The target is a bacterial YdhG-like domain-containing protein, or possibly one domain of it. Its binding site lies mainly on β-strands, with help from neighbouring loops and a short helical stretch.

Target sequence: MEERKQIFYQIKSLMKKYEPSLVARSDFDSRYELWSEKEIEIDGRKRKEFYFAGLIIQSNYVGFYFMPIYTDASLKDIFESELLSTLKGKSCFHIKKLDKKLLTQIKKSLEIGFKLYKKRGWV

Starting design, a helical minibinder of 70 residues: MTFEELKKEFTHKDLIDHFEILLAKLQTDEAERLYNRGYKAYQNRNKYSTEELYEILYEIYEEFMELMSQ

Modelled complex:
């Protein structure tokens, strides 16, 4: 099994506990994505679905897409440096290696992001 | 991210998958037009060299990054 498949399933196992509050709109061997399906309004626009987080196996890494850090950049102040060092752009972490420290940081980020969504009424 | 960095981080297919996720996050007509441009170029990839397709997709990537900054 490729290291990327191992990384994918380790992070997916952390994400599974947020179902069914979040809905897995993609759930297959190389892609797993959780959405809120609560109807909400953001900046005057109604949304029937709102992205939370996703995993995709790409050629050189596992992409961990994490919407909460995009919606609230202040989260960068509380996330730990190992996780932040993998961040590309606004909301995608490129995970090339996964150790227990990084896995724990991802677990915490999911908890923080889900709590943020609950507080804002997005889930 | 520079053009050379992007070529090291993504294949052409990786970029199309990336754009699809960016579209899902943005949910705007502009993001949909960018995704469709990239997807169409990828569908016609046999008409481009590897470098030519990277150039097309890099332009789209940069436009996506601009949208993400707004």
């Amino acid at each position: 099994m490729e290291e990327r498949k191992q990384i994918f399933y380790q992070i997916k196992s952390l994400m599974k506990k947020y179902e069914p509050s979040l809905v897995a709109r993609s759930d297959f061997d190389s892609r797993y994505e959780l959405w809120s399906e609560k109807e909400i309004e953001i900046d005057g626009r109604k949304r029937k679905e709102f992205y939370f987080a996703g995993l995709i196996i790409q050629s050189n890494y596992v992409g961990f897409y994490f919407m909460p850090i995009y919606t609230d950049a202040s989260l960068k102040d509380i996330f730990e440096s190992e996780l932040l060092s993998t961040l590309k752009g606004k909301s995608c972490f490129h995970i090339k290696k996964l150790d227990k420290k990084l896995l724990t940081q991802i677990k915490k980020s999911l908890e923080i992001g889900f709590k943020l969504y609950k507080k804002r009424g997005w889930v | 991210m520079t053009f050379e960095e992007l070529k090291k981080e993504f294949t052409h297919k990786d970029l199309i998958d990336h754009f699809e996720i960016l579209l899902a996050k943005l949910q705007t007509d502009e993001a949909e037009r960018l995704y469709n441009r990239g997807y169409k170029a990828y569908q016609n990839r046999n008409k481009y060299s590897t470098e030519e397709l990277y150039e097309i997709l890099y332009e789209i990537y940069e436009e996506f990054m601009e949208l993400m900054s707004q």

The binder's second helix lies across target residues W35, Y51, I56 and Y65, with the target's charged R31 and E33 nearby. Its first helix reaches target H94 and K96, and its fourth meets target Y70 and K90. All structures and binding effects described here are computed, not measured. Each round makes one or two swaps in the baseline, the best binder so far, and is judged against it.

Round 1 combines I21M and Q27R. Binder I21, in helix 2, rests against target Y51, I56 and Y65, while Q27, in the following loop, lies against target R47 and hydrogen-bonds with R45 and E49. Predicted affinity falls, and the starting design remains the baseline. The variant cannot be placed reliably on the target, so its contacts cannot show which swap is responsible.

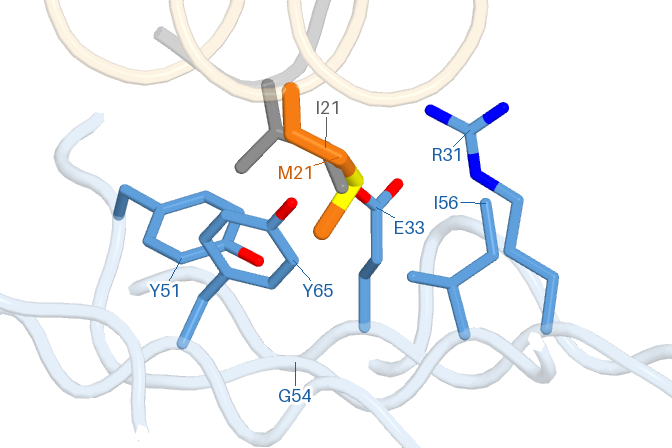
I21M near target Y51, I56 and Y65, with the old side chain gray, the new one orange and target residues blue, as in all the close-ups. Throughout, dashed lines are the polar contacts of just the one model drawn; the text follows the consensus of the predictions, so the two can differ.

Round 2 pairs D14E with Q27P. Binder D14, early in helix 2, hydrogen-bonds to the target loop at Q58 and S59, and Q27 meets target R45, R47 and E49. The result is a predicted loss, and neither swap is kept. No dependable binding geometry emerges. Glutamate may overreach the loop, or proline may distort the binder's backbone.

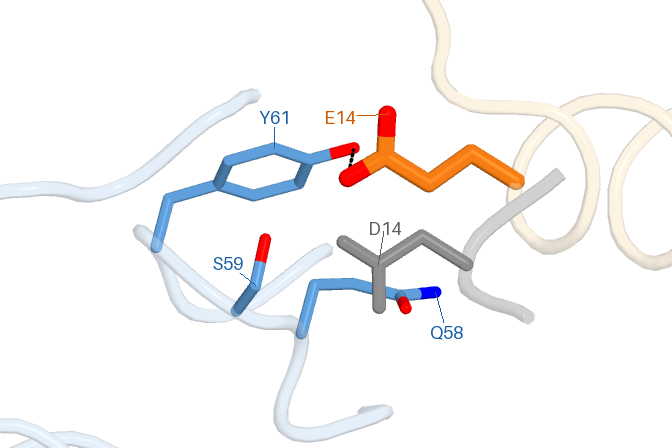
D14E beside target Q58, S59 and Y61.

Round 3 makes I21V alone, trimming one carbon from the side chain that sits on target Y51, I56 and Y65. Predicted affinity rises, and V21 enters the baseline. Valine still lies against both tyrosines, though contact with I56 drops out of this model. A smaller branched, nonpolar group may let the helix settle more comfortably.

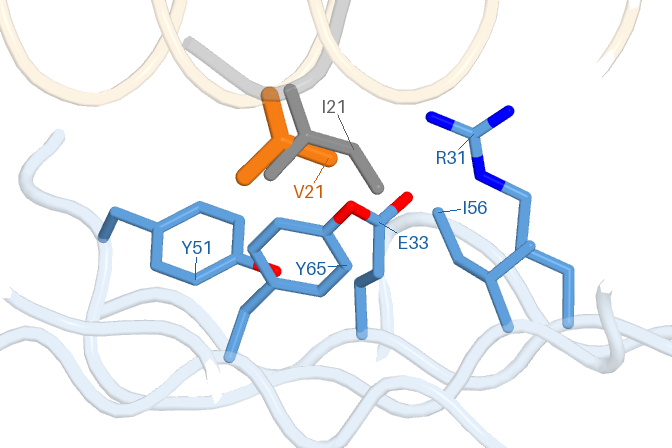
I21V among target Y51, I56 and Y65.

Round 4 tries V21E, where valine touches target Y51 and Y65. The predicted effect is strongly negative, so valine stays. The modelled complex is uncertain, but the likely cost is burying a carboxylate, which must shed water to lie against aromatic rings.

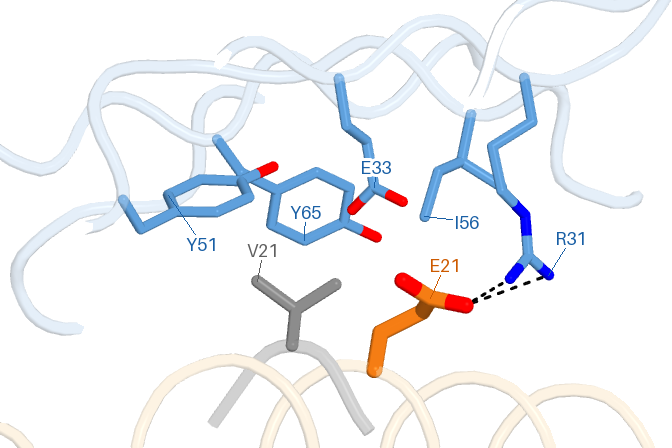
V21E with target R31, E33, Y51 and Y65.

Round 5 introduces D14F and E20A in helix 2. D14 holds the target's Q58 and S59, and E20 forms a salt bridge with target R31. The variant is far inferior by the score and is dropped. It has no convincing placement. Both swaps remove a carboxylate with a polar partner, and either could account for the loss.

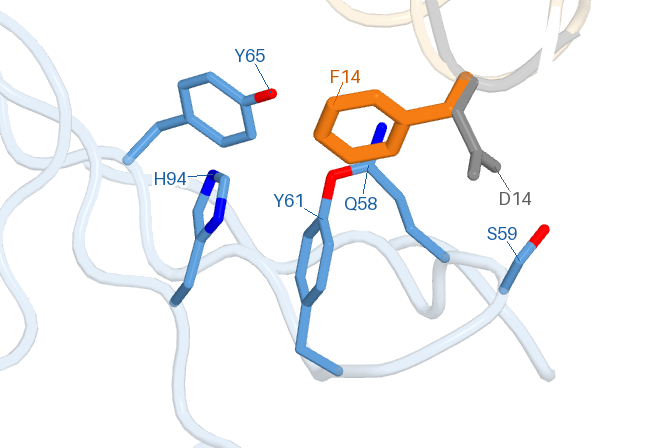
D14F, overlaid on the earlier design's pose, near target Q58, S59 and Y61.

In round 6, D14S accompanies L67Y. D14 bonds to target Q58 and S59, whereas L67, in helix 4, only grazes target Y70. A large predicted loss leaves the baseline unchanged. The binding geometry is unresolved. Serine may be too short to replace aspartate's bonds, though the added tyrosine could also interfere.

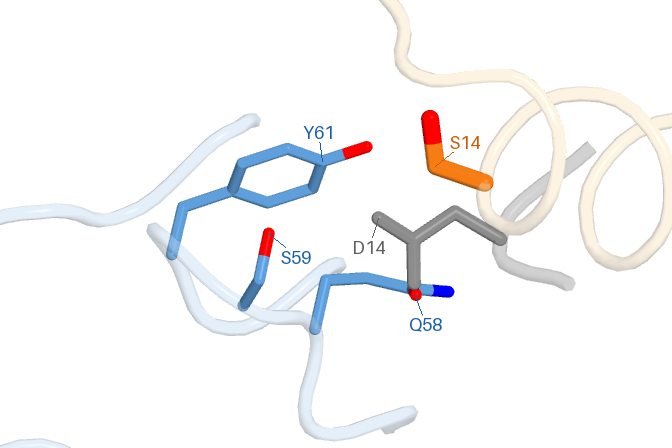
D14S facing target Q58, S59 and Y61.

Round 7 couples K8N with V21W. K8, in helix 1, has marginal contact with target N60, while V21 sits against target Y51 and Y65. This variant is expected to be a much weaker binder and is set aside. Without a reliable complex the cause is uncertain, but tryptophan's bulk is the likelier problem at a position where valine outranks isoleucine.

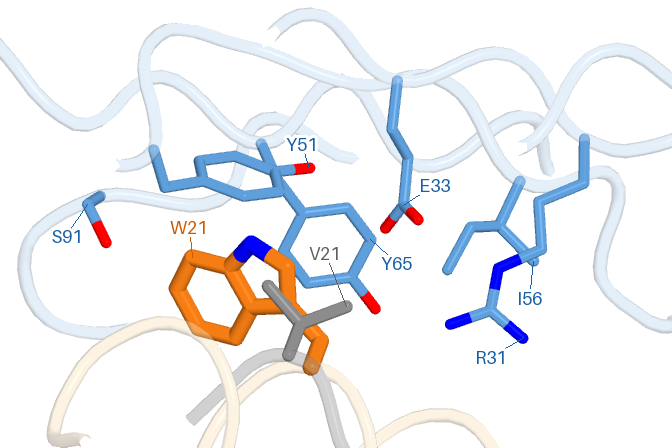
V21W amid target Y51, I56, Y65 and S91.

Round 8 applies D14L and E20W, replacing the binder's partners for target Q58 and S59 and for target R31, respectively. Predicted affinity falls sharply, and both acids are retained. The variant finds no well-defined position, plausibly because hydrophobic side chains cannot reproduce the acids' polar bonds.

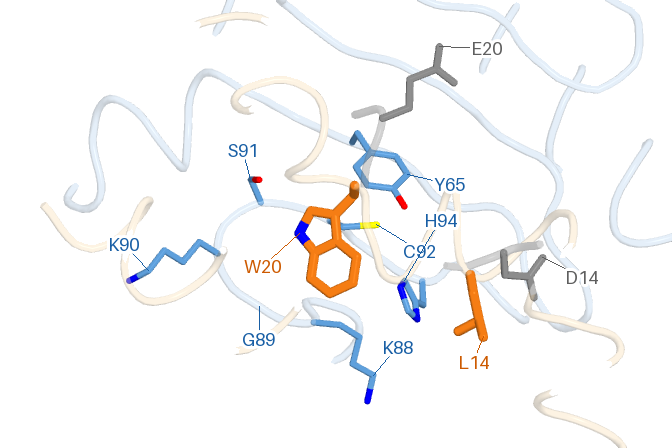
E20W and D14L, overlaid on the earlier design's pose, with target Y65, K88, S91 and H94.

Round 9 brings F10Y and K25E. F10, in the loop after helix 1, leans on target H94. K25, in helix 2, lies along target Y51, Y65 and M67 and hydrogen-bonds to S91 and, through its own backbone, R47. The outcome is a large predicted gain, and both swaps join the baseline.

Y10 now touches target Y61 as well as H94. E25 gives up target Y65 and the bond to the backbone of S91, but keeps its other contacts. Elsewhere, binder D14 engages target Q58 and S59 more fully and binder L26 meets target Y70, while binder E9 loses a backbone bond to target Y61. Broader aromatic contact may help, as may an acid near the target's lysine-bearing loop at K88 and K90. The two contributions cannot be separated.

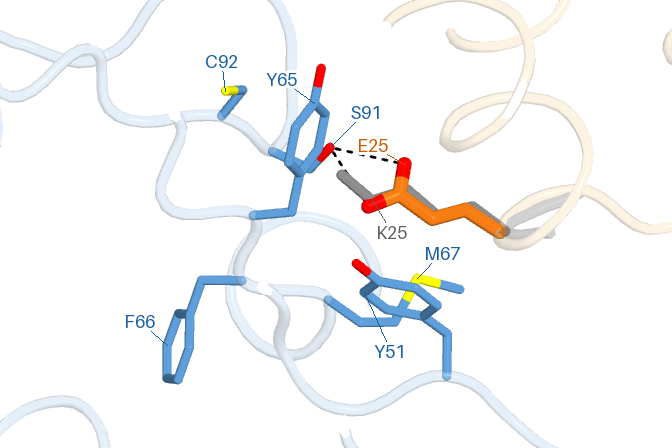
K25E beside target Y51, Y65, M67 and S91.

Round 10 tests D14H with V21S, altering the contacts with target Q58 and S59 and with target Y51 and Y65. By the score the pair is far inferior, and it is discarded. No trustworthy complex results. Histidine may fit the loop poorly, and serine offers the tyrosines little nonpolar surface.

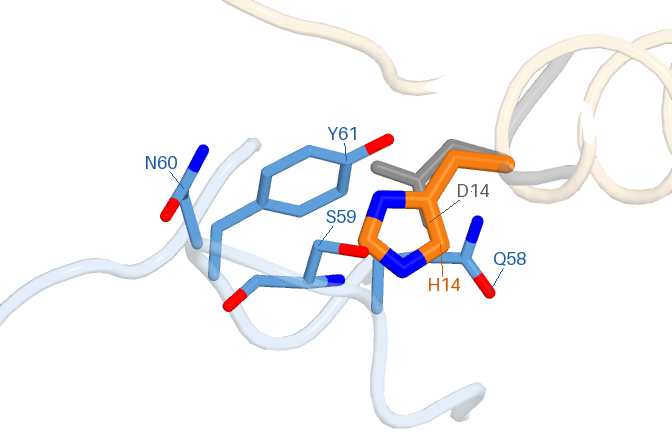
D14H, overlaid on the earlier design's pose, by target Q58, S59, N60 and Y61.

Round 11 makes L22H at a helix 2 position that just brushes target S91. Predicted affinity is essentially unchanged, and the baseline keeps leucine. Histidine makes only glancing contact with target Y65 and S91, which suggests that this position is peripheral.

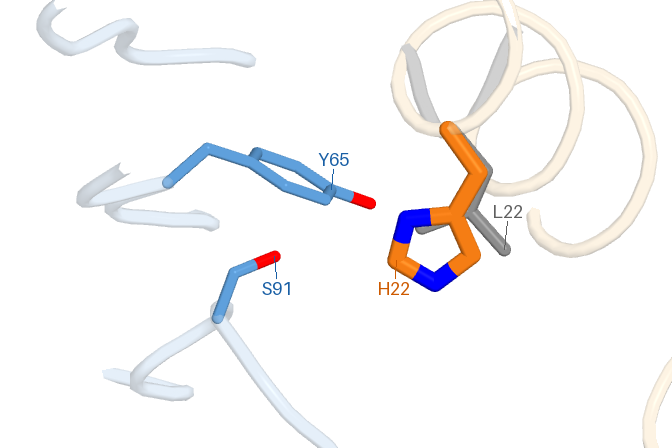
L22H near target Y65 and S91.

Round 12 combines V21F and A24E, one helical turn apart. V21 touches target Y51 and Y65, and A24 touches target W35 and Y51. The predicted loss is large, so neither is carried forward. The binder's placement becomes uncertain. Phenylalanine may crowd the tyrosines, and the new glutamate may be repelled by target E33.

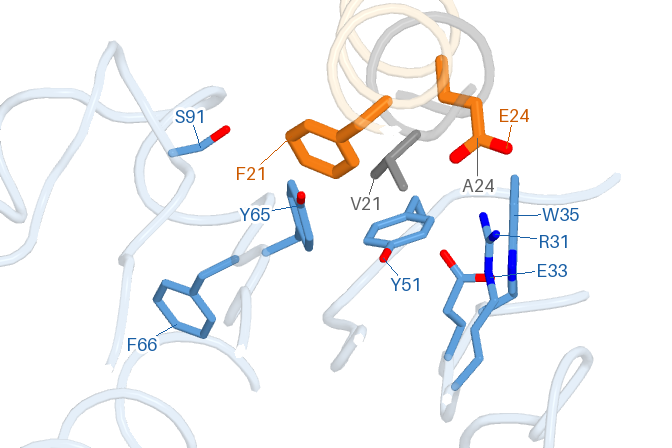
V21F and A24E with target E33, W35, Y51 and Y65.

Round 13 joins T11N to D14S. Loop residue T11 only skims target S59, whereas D14 hydrogen-bonds to both Q58 and S59 of the target. Predicted affinity drops steeply, and the baseline stands. There is no reliable pose to inspect. D14S has now fared badly with two different companions, which points toward the aspartate without isolating it.

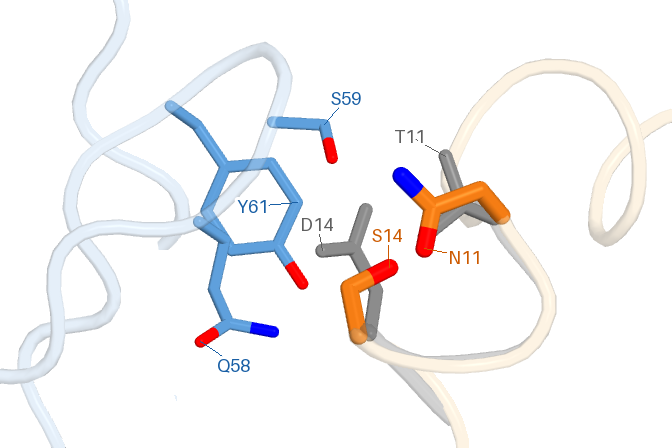
D14S and T11N, overlaid on the earlier design's pose, near target Q58, S59 and Y61.

Round 14 makes Y10L, replacing the ring that lies against target Y61 and H94. The predicted effect is strongly negative, and tyrosine is kept. Leucine reaches Y61 but not H94, and binder E9 also stops resting against H94. New contacts from binder M1 to target K88 and H94, and from E9's backbone to target N60, do not compensate. A flat ring seems better suited to spanning Y61 and H94.

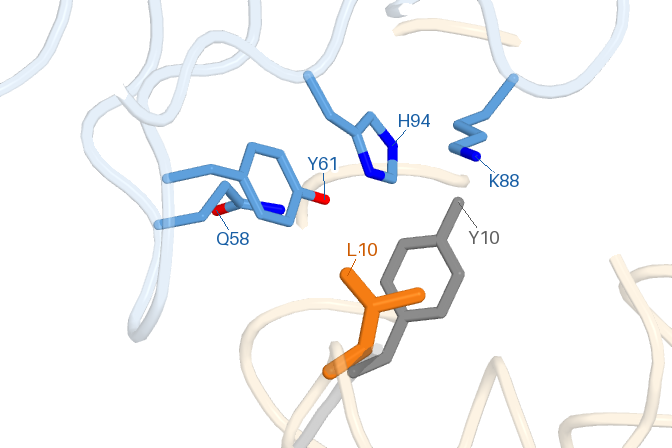
Y10L with target Y61, K88 and H94.

Round 15 takes E20W on its own, at the salt bridge to target R31. The variant is expected to bind much more weakly, so E20 remains. Tryptophan merely grazes target R31, E33 and W35. Binder D17 picks up a salt bridge to R31 and binder Q27 gains contact with target R47, while D14 loses its packing against target S59. The original charge pair appears hard to replace, although tryptophan's size may add to the cost.

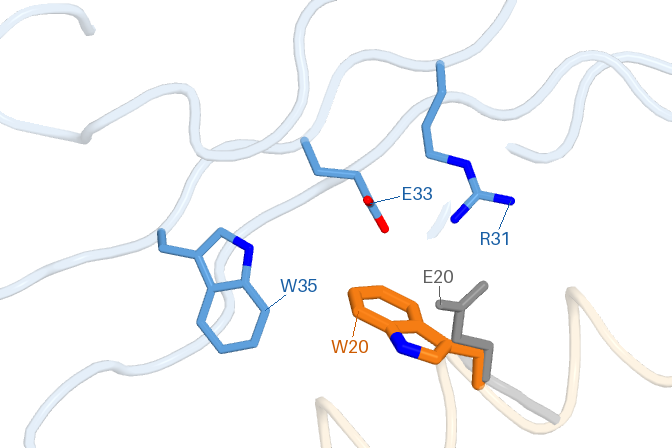
E20W beside target R31, E33 and W35.

Round 16 introduces D17S and A24K, both in helix 2. In the baseline, D17 lightly touches target Q58, and A24 rests on target W35 and Y51. The variant is superior by the score and becomes the baseline.

K24 keeps both aromatic contacts and adds packing and a salt bridge with target E33, despite approaching the like charge of target R31. S17 only brushes target R31 and Q58, and binder D14 loses a hydrogen bond to Q58. Lysine probably suits this spot because its hydrocarbon stem covers the rings while its tip reaches the acid, but D17S may share the credit.

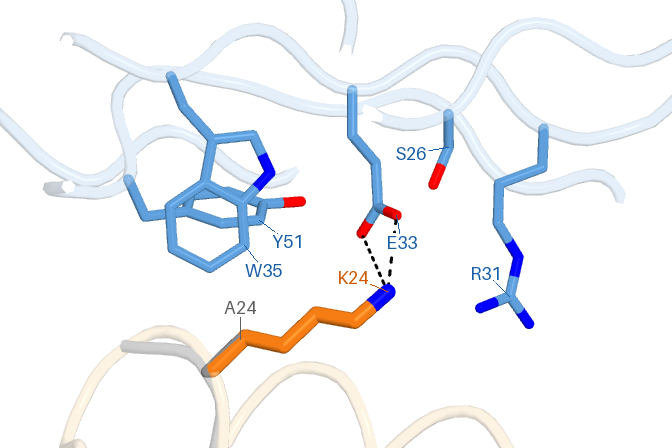
A24K among target R31, E33, W35 and Y51.

Round 17 pairs L26M with L67A. L26, at the end of helix 2, presses on target Y70, which L67 scarcely reaches. The predicted effect is about neutral, and both leucines stay. M26 makes light contact with target R45, R47 and Y70, and A67 has no steady partner. Binder M68 loses its backbone bond to Y70, and K24 its packing on target E33, suggesting that these contacts have some latitude.

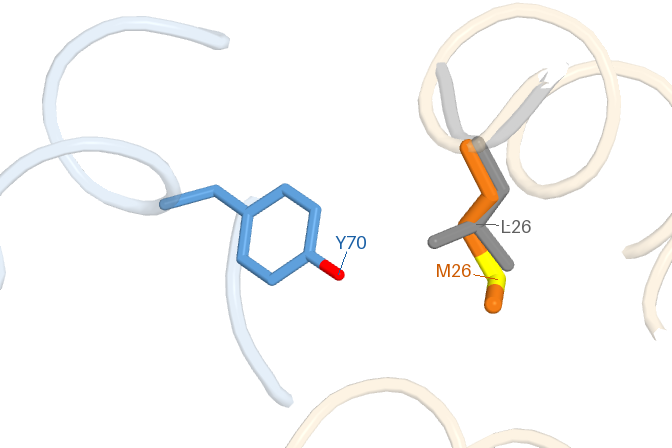
L26M next to target Y70.

Round 18 makes E9Q and D14T. E9, in helix 1, hydrogen-bonds to target H94 and forms a salt bridge with target K96, while D14 holds target Q58 and S59. A large predicted loss follows, and the swaps are dropped. The complex is too uncertain to interpret, but each swap removes a negative charge, and neutral polar groups may be poor substitutes.

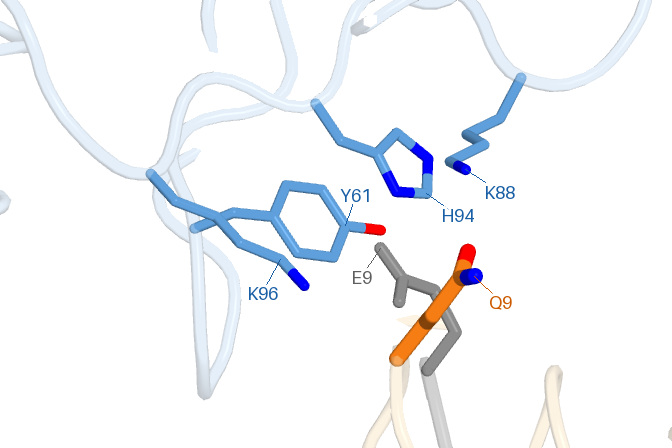
E9Q near target Y61, K88, H94 and K96.

Round 19 tries E25M, where glutamate lies against target Y51 and M67 and hydrogen-bonds to target S91. Predicted affinity holds about level, so E25 is retained. Methionine contacts target Y51, Y65, M67 and S91 without the hydrogen bond, and the extra packing may offset that loss.

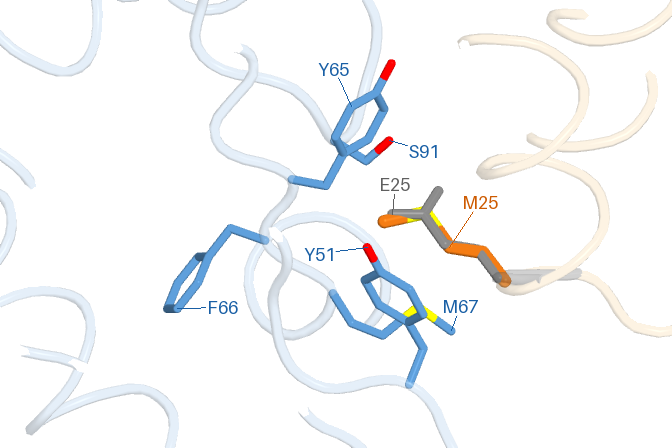
E25M beside target Y51, Y65, M67 and S91.

The best design overall is the baseline from round 16, carrying F10Y, D17S, I21V, A24K and K25E. Its interface is modelled with confidence, and it is expected to be a much stronger binder than the starting design.

Final sequence: MTFEELKKEYTHKDLISHFEVLLKELQTDEAERLYNRGYKAYQNRNKYSTEELYEILYEIYEEFMELMSQ

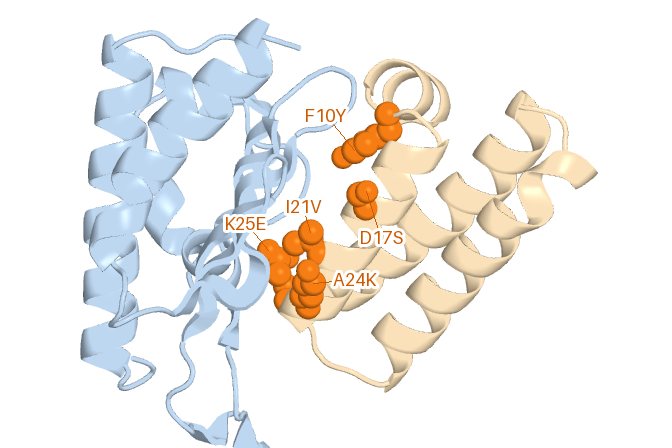
The whole final complex, with the target pale blue, the binder pale orange and side chains that differ from the start as orange spheres.

For this target, the predictions favor a helix with a compact nonpolar residue at binder position 21, facing target Y51, I56 and Y65. Valine does best among those tried. An acid there is strongly disfavored, and variants carrying serine, methionine or large rings also lose, though always alongside another swap. Binder position 10 favors an aromatic ring over leucine, with tyrosine spanning target Y61 and H94. Long side chains suit binder positions 24 and 25: lysine across target W35 toward E33, and glutamate or methionine against target Y51 and M67.

Around this core, the predictions favor keeping the binder's acids: E20 for target R31, D14 for target Q58 and S59, and, less certainly, E9 for target H94 and K96. Every variant lacking D14 ranks lower, although none changes it alone. Binder H18, Q27 and M68 also contact the target, but their individual worth is untested, while positions 22, 26 and 67 tolerate the swaps tried. The main things to avoid are bulk or charge at position 21, loss of the ring at position 10, and replacement of the paired acids.